The target is a thioesterase from Actinomycetota, and the sequence used here may represent only one domain of the protein. Its binding site is a surface of β-strands and neighbouring loops, where aliphatic side chains lie among polar and charged ones.

Target sequence: MIETASVTHVVTADDTALALGSGDLEVLATPRVLAWIEEATCAALDLQPGQTSVGTRVDLEHLAASPVGAEVTATATVLLTDGRLVRFQVVAQDASGTLLASGEVRRVVVDRERFLSRITPVGD

The starting design is a helical minibinder of 83 residues: SEEEELAREERQLEQFLAVFRRRARIIREDRVSPKEILAVFVKIFKTITSPKAWERRKEELKRRLKEIMEVVEEEVAEEEEEQ

Helix 1 of the binder runs from the target loop at G97–L99 towards a charged region formed by target D59, E61, E104, R87 and R106. Helix 2 lies across target T75, T77, L79, Q89, V91 and Q93. All structures and outcomes described here are computed predictions, with no affinity measurements behind them. Each candidate makes one or more changes to the binder and is compared with the incumbent, the best design up to that point.

The first candidate, R8H/V32E/T47Y, sharply decreases predicted affinity. Binder H8 hydrogen-bonds to the backbone of target S96, a residue the arginine only grazes, and E32 rests against target L80. On helix 2, Y47 keeps the threonine's contact with target T75 and also reaches T4. Meanwhile, binder K43 leaves target I2 and T4 for a salt bridge with target E3, and binder I27 loses target Q89. The tyrosine may crowd its neighbour, but the three effects cannot be separated.

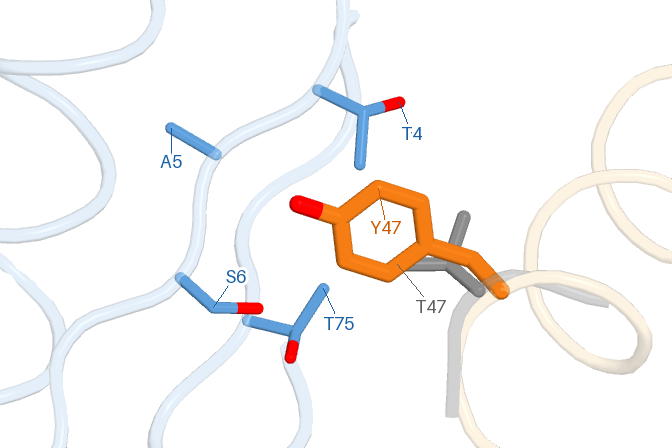
T47Y beside target T4, S6 and T75, with the old side chain in gray, the new one in orange and target residues in blue. These views use one predicted model apiece and draw its polar contacts as dashes; the text follows the consensus of the predictions, so the two can differ.

With V19H, the modelled interface deteriorates markedly. The valine, on helix 1, lies against target S102. Histidine retains that contact, adds a hydrogen bond to the serine and reaches target V91, while binder V40 loses its contact with target Q89. A plausible reading is that the hydrogen bond does not repay the cost of enclosing a larger, polar ring where a small hydrophobic group fits.

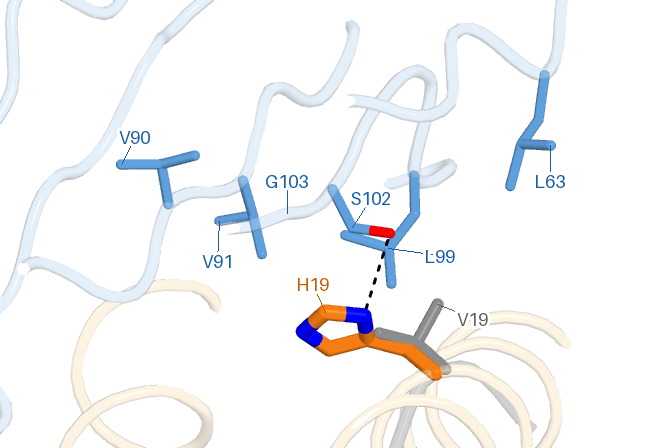
V19H among target L63, V91, L99 and S102.

F41D is predicted to be very harmful. On helix 2, the phenylalanine ring lies against target Q89, whereas aspartate meets the same residue through a hydrogen bond. Elsewhere, binder V32 gains target L79 and binder Q15 loses target T98. Removing water from a carboxylate is costly, and that penalty, together with the loss of a broad nonpolar surface, probably outweighs the new bond.

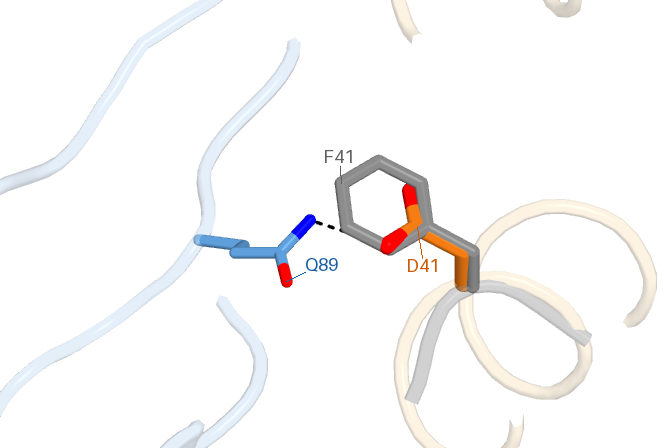
F41D next to target Q89.

Predicted affinity decreases for R23Q/K43Q/I44T. Binder Q23 stays against target G103 but lacks the arginine's salt bridges to target D59 and E104. Q43 keeps target I2 and releases T4, while T44 still touches target V91 and trades nonpolar contact with target T77 for hydrogen bonds to T77 and Q89. Binder I27 also loses target Q89. The missing charge pairing is a reasonable suspect, although this candidate alone cannot assign the loss to any one change.

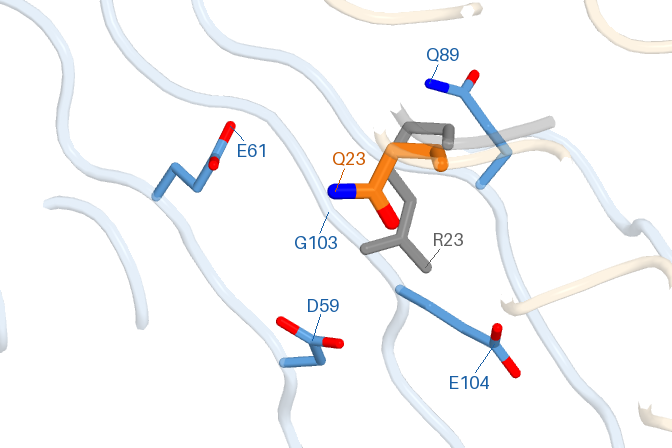
R23Q with target D59, E61, G103 and E104.

Under R23K, predicted affinity decreases steeply. Lysine preserves the positive charge and the salt bridge to target E104, but it gives up D59 and G103 and comes close to the positive target R87. Binder I27 also loses target L79 and Q89, and binder D30 loses its bridge to target R106; new contacts from binder loop residues R31 and V32 do not compensate. Charge alone thus seems insufficient, and the reach and geometry of arginine's guanidinium group probably matter as well.

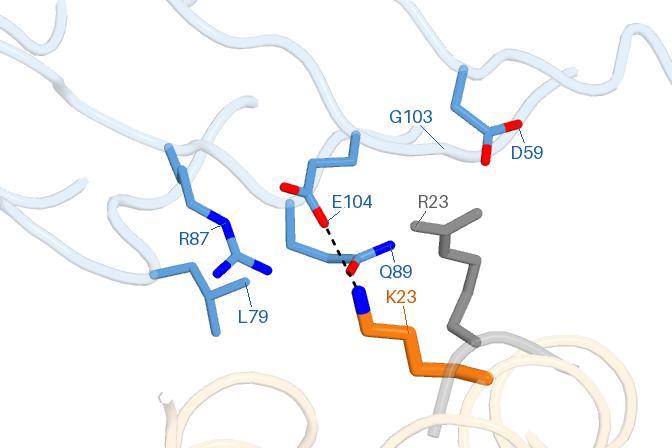
R23K near target D59, R87, G103 and E104.

V40M is predicted to be harmful. The valine on helix 2 sits against target L79 and Q89, and methionine keeps these partners while extending to target T77. Binder D30 also gains packing against target R87. The contacts do not explain the loss, though confining a long, flexible side chain may cost more than the added contact returns.

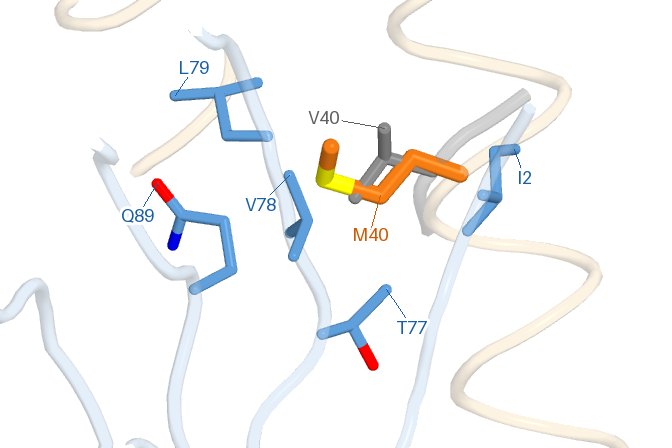
V40M alongside target T77, L79 and Q89.

With Q12N, predicted affinity increases. The glutamine on helix 1 hydrogen-bonds to the backbone of target G97. Asparagine, shorter by one methylene, bonds instead to the backbone of target S96 while still lying against G97, and binder Q15 loses contact with target T98. The shorter amide may fit this loop with less flexibility to surrender. This candidate becomes the incumbent, and N12 is carried forward.

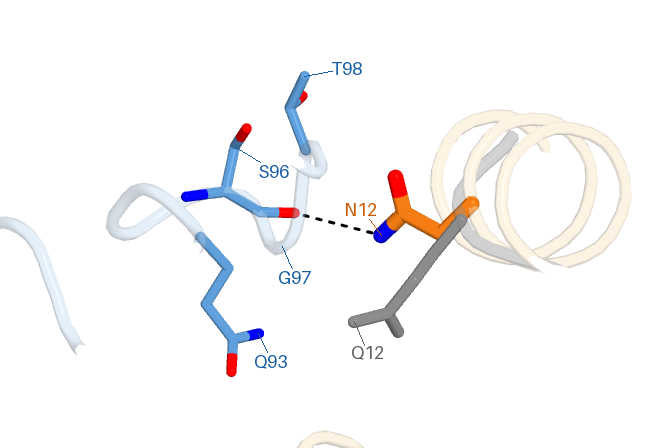
Q12N at target S96, G97 and T98.

The modelled interface deteriorates with I27T. Isoleucine at this helix 1 position covers target L79 and Q89. Threonine replaces that packing with a hydrogen bond to Q89, and binder D30 now lies near the similarly charged target E104. Both side chains are β-branched, so the difference probably lies in the smaller nonpolar surface that threonine offers to the leucine.

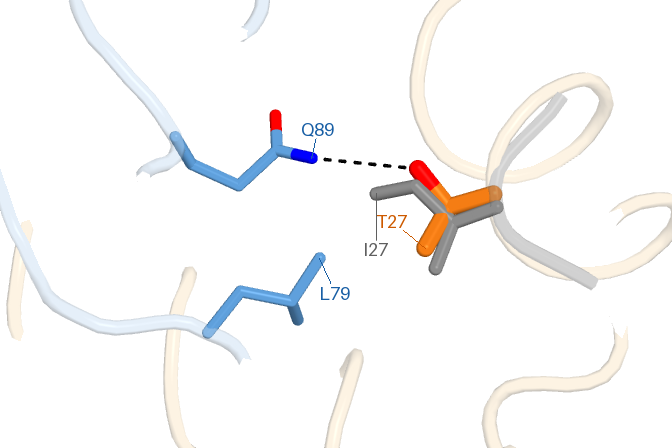
I27T facing target L79 and Q89.

F16Y/D30S/A39S is predicted to be harmless, though it brings no gain. Binder Y16 lies on target L99 as the phenylalanine does, and position 39 only skims target I2 in either form. Binder S30 exchanges the aspartate's salt bridges to target R87 and R106 for a hydrogen bond to R87. Either that exchange costs little or the accompanying changes offset it. The incumbent is retained without these changes.

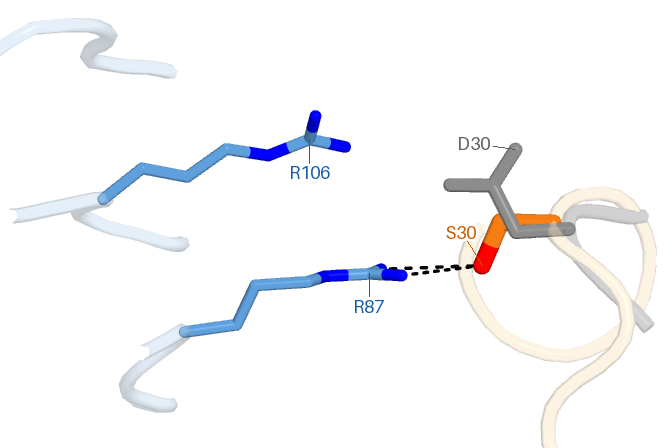
D30S with target R87 and R106.

I48L decreases predicted affinity. The isoleucine on helix 2 contacts target T75 and Q93 and makes a backbone hydrogen bond to Q93. Leucine still touches Q93 and gains target V91, but loses T75 and the hydrogen bond; farther away, binder V32 picks up target L80. Because the two side chains are isomers, the result suggests that the position of the branch matters here, beyond hydrophobicity.

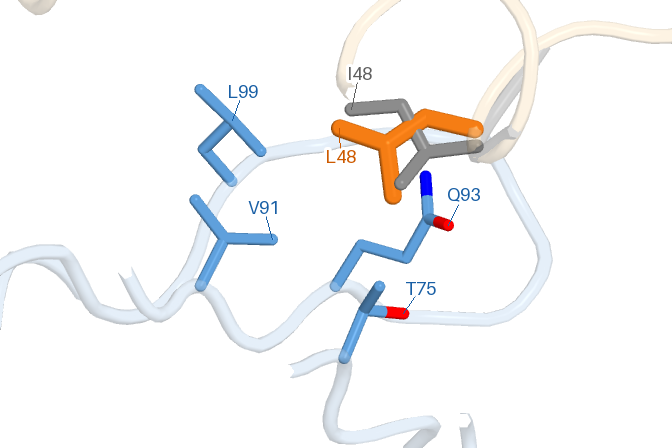
I48L among target T75, V91 and Q93.

For R23V, the modelled interface deteriorates severely. In the incumbent, binder R23 pairs with target D59 and lies over target G103. Valine makes no lasting contact with the target, and binder D30 ends up close to the acidic target E104. The arginine may therefore both anchor helix 1 and supply positive charge between acidic groups that would otherwise repel.

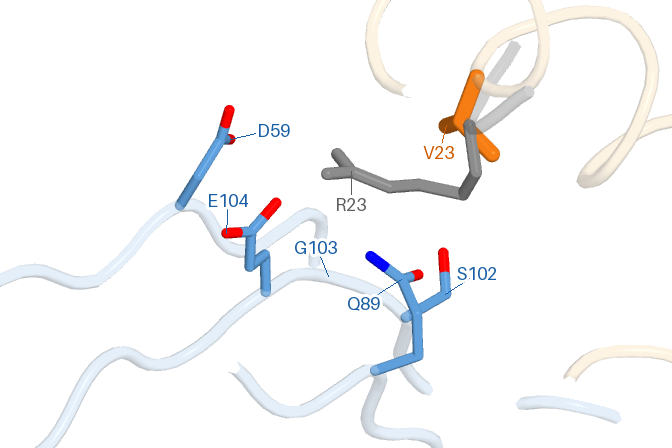
R23V opposite target D59, G103 and E104.

I44Y brings a large decrease in predicted affinity. The isoleucine on helix 2 fits against target T77 and V91. With tyrosine, the binder cannot be placed reliably on the target, so no new contacts can be described. The likeliest inference is that a bulky phenol ring has no room where the helix lies against the strands.

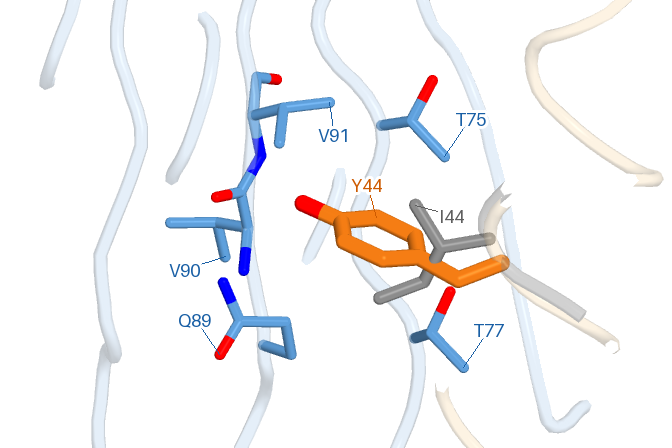
I44Y with target T75, T77, Q89 and V91.

K43Q, on its own, is predicted to be helpful. The lysine on helix 2 touches target I2 and T4, and glutamine retains only I2. These contacts offer no clear reason for the gain, although a neutral amide may be easier than a charge to accommodate beside isoleucine. Q43 joins N12 in the new incumbent. The result also suggests that the earlier loss with R23Q/K43Q/I44T comes from one or both of its other changes.

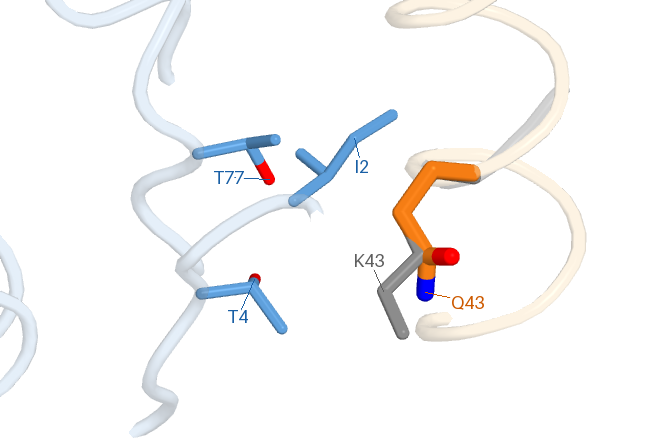
K43Q beside target I2, T4 and T77.

Predicted affinity decreases with F16M. The phenylalanine on helix 1 rests on target L99, which methionine scarcely reaches. On helix 2, binder I48 gains target V91 while V40 loses target Q89. A broad, rigid ring appears to cover the leucine better than a flexible chain, consistent with the tolerance of tyrosine in the earlier combination.

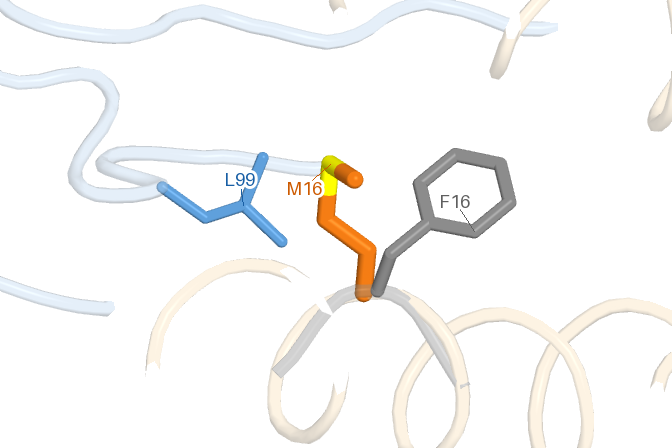
F16M next to target L99.

R23Q, made alone, is predicted to be harmful. Glutamine loses the salt bridge to target D59 and only brushes target E61, Q89, S102 and G103. As with valine, binder D30 lies near target E104. The penalty is milder than those of lysine and valine, but all three replacements lose D59, which supports the inference that this position needs arginine's length and charge together.

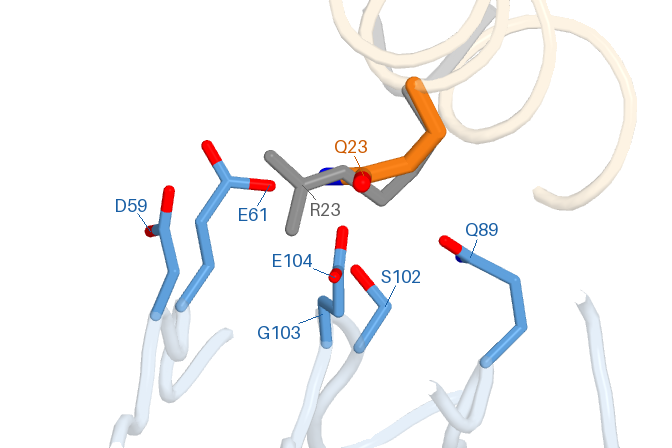
R23Q amid target D59, E61, Q89, S102, G103 and E104.

E3A leaves predicted affinity essentially unchanged. This binder position lies at the start of helix 1, and neither glutamate nor alanine makes a persistent contact with the target. A neutral result is reasonable for a residue outside the interface, and the change is not kept.

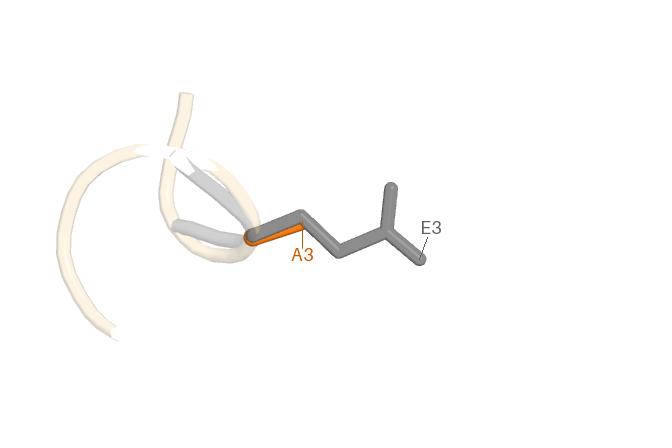
E3A on the binder, with no target residue near enough to be drawn.

With I27G, the modelled interface deteriorates. Glycine removes the side chain that covers target L79 and Q89. Binder V32 comes into contact with L79 and binder V40 with target T77, but these gains do not make up the difference. Together with I27T, this points to a need for nonpolar bulk at position 27, and glycine may additionally loosen the helix.

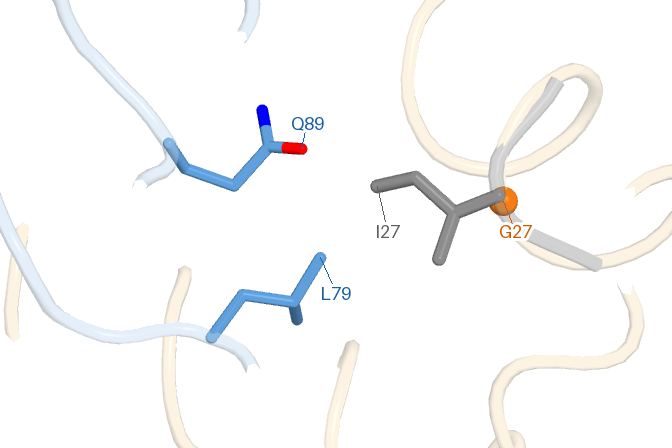
I27G across from target L79 and Q89.

R31D/E36Q/E73D improves the modelled interface. On helix 2, Q36 forms a hydrogen bond to the backbone of target L79, where the glutamate has no stable contact. Binder positions 31, in a loop, and 73, on helix 3, stay out of sustained contact before and after. An amide can donate a hydrogen bond where a carboxylate cannot, which makes Q36 an attractive explanation, but no candidate isolates it. All three changes pass into the incumbent.

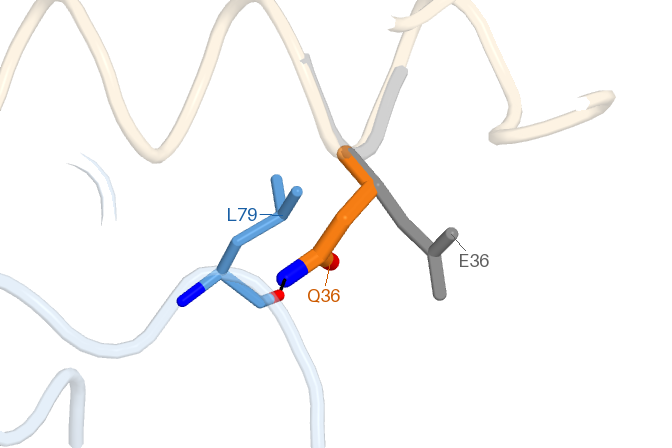
E36Q beside target L79.

D30N decreases predicted affinity. The aspartate on helix 1 forms salt bridges with target R87 and R106, whereas asparagine leaves only a backbone hydrogen bond to R87, and binder V32 gains contact with target L79. Lost charge pairing may contribute. Serine is also neutral, however, and is tolerated in F16Y/D30S/A39S, so the charge cannot be called indispensable; serine's own hydrogen bond or the different sequence context may account for the contrast. The incumbent keeps D30.

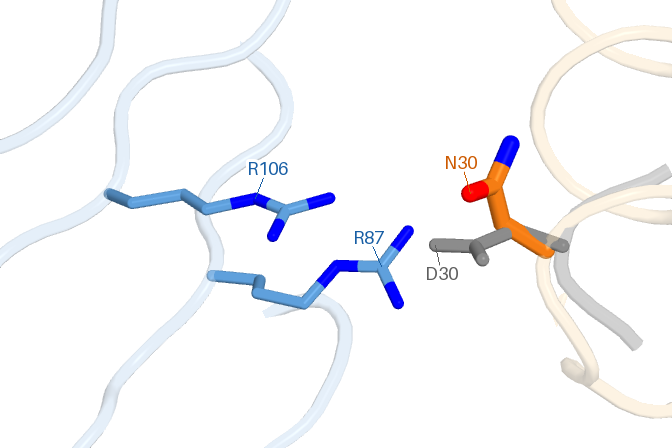
D30N near target R87 and R106.

The best design overall carries Q12N/R31D/E36Q/K43Q/E73D, and its predicted affinity is far higher than that of the starting design. Its interface is modelled with confidence.

Final sequence: SEEEELAREERNLEQFLAVFRRRARIIREDDVSPKQILAVFVQIFKTITSPKAWERRKEELKRRLKEIMEVVDEEVAEEEEEQ

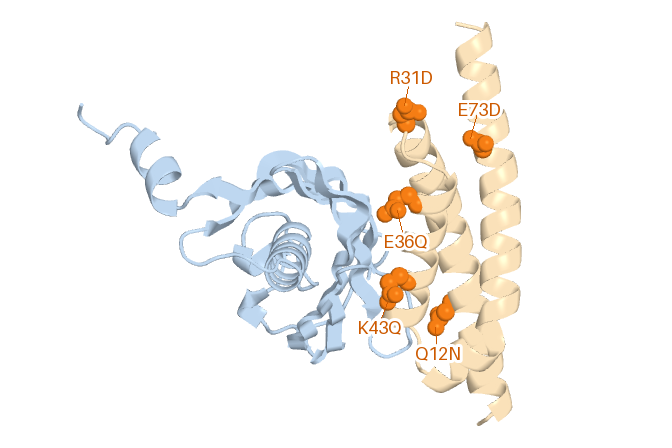
The whole final complex, with the target in pale blue, the binder in pale orange and the side chains that differ from the start as orange spheres.

Against this target, the predictions favour a binder with a closely fitted nonpolar centre. Binder I27 and V40 cover target L79 and Q89, F41 also lies on target Q89, I44 sits on target T77 and V91, and I48 meets target T75 and Q93. An aromatic ring at binder position 16 and a small aliphatic residue at 19 suit the surface around target L99. In the charged region, the predictions clearly prefer arginine at binder position 23, paired with target D59. They also prefer aspartate to asparagine at position 30, facing target R87 and R106. Binder R22 pairs with target E61, although no candidate tests its importance.

Around this centre, the predictions favour neutral amides: asparagine at binder position 12 for the backbone of target S96, glutamine at 43 beside target I2 and, less certainly, glutamine at 36 for the backbone of target L79. They disfavour larger side chains at binder positions 19, 40 and 44, smaller ones at 27, altered branching at 48 and every tested replacement of R23. They also weigh against giving up a fitted hydrophobic side chain for a polar one, since V19H, I27T and F41D each gain a hydrogen bond and still lose predicted affinity.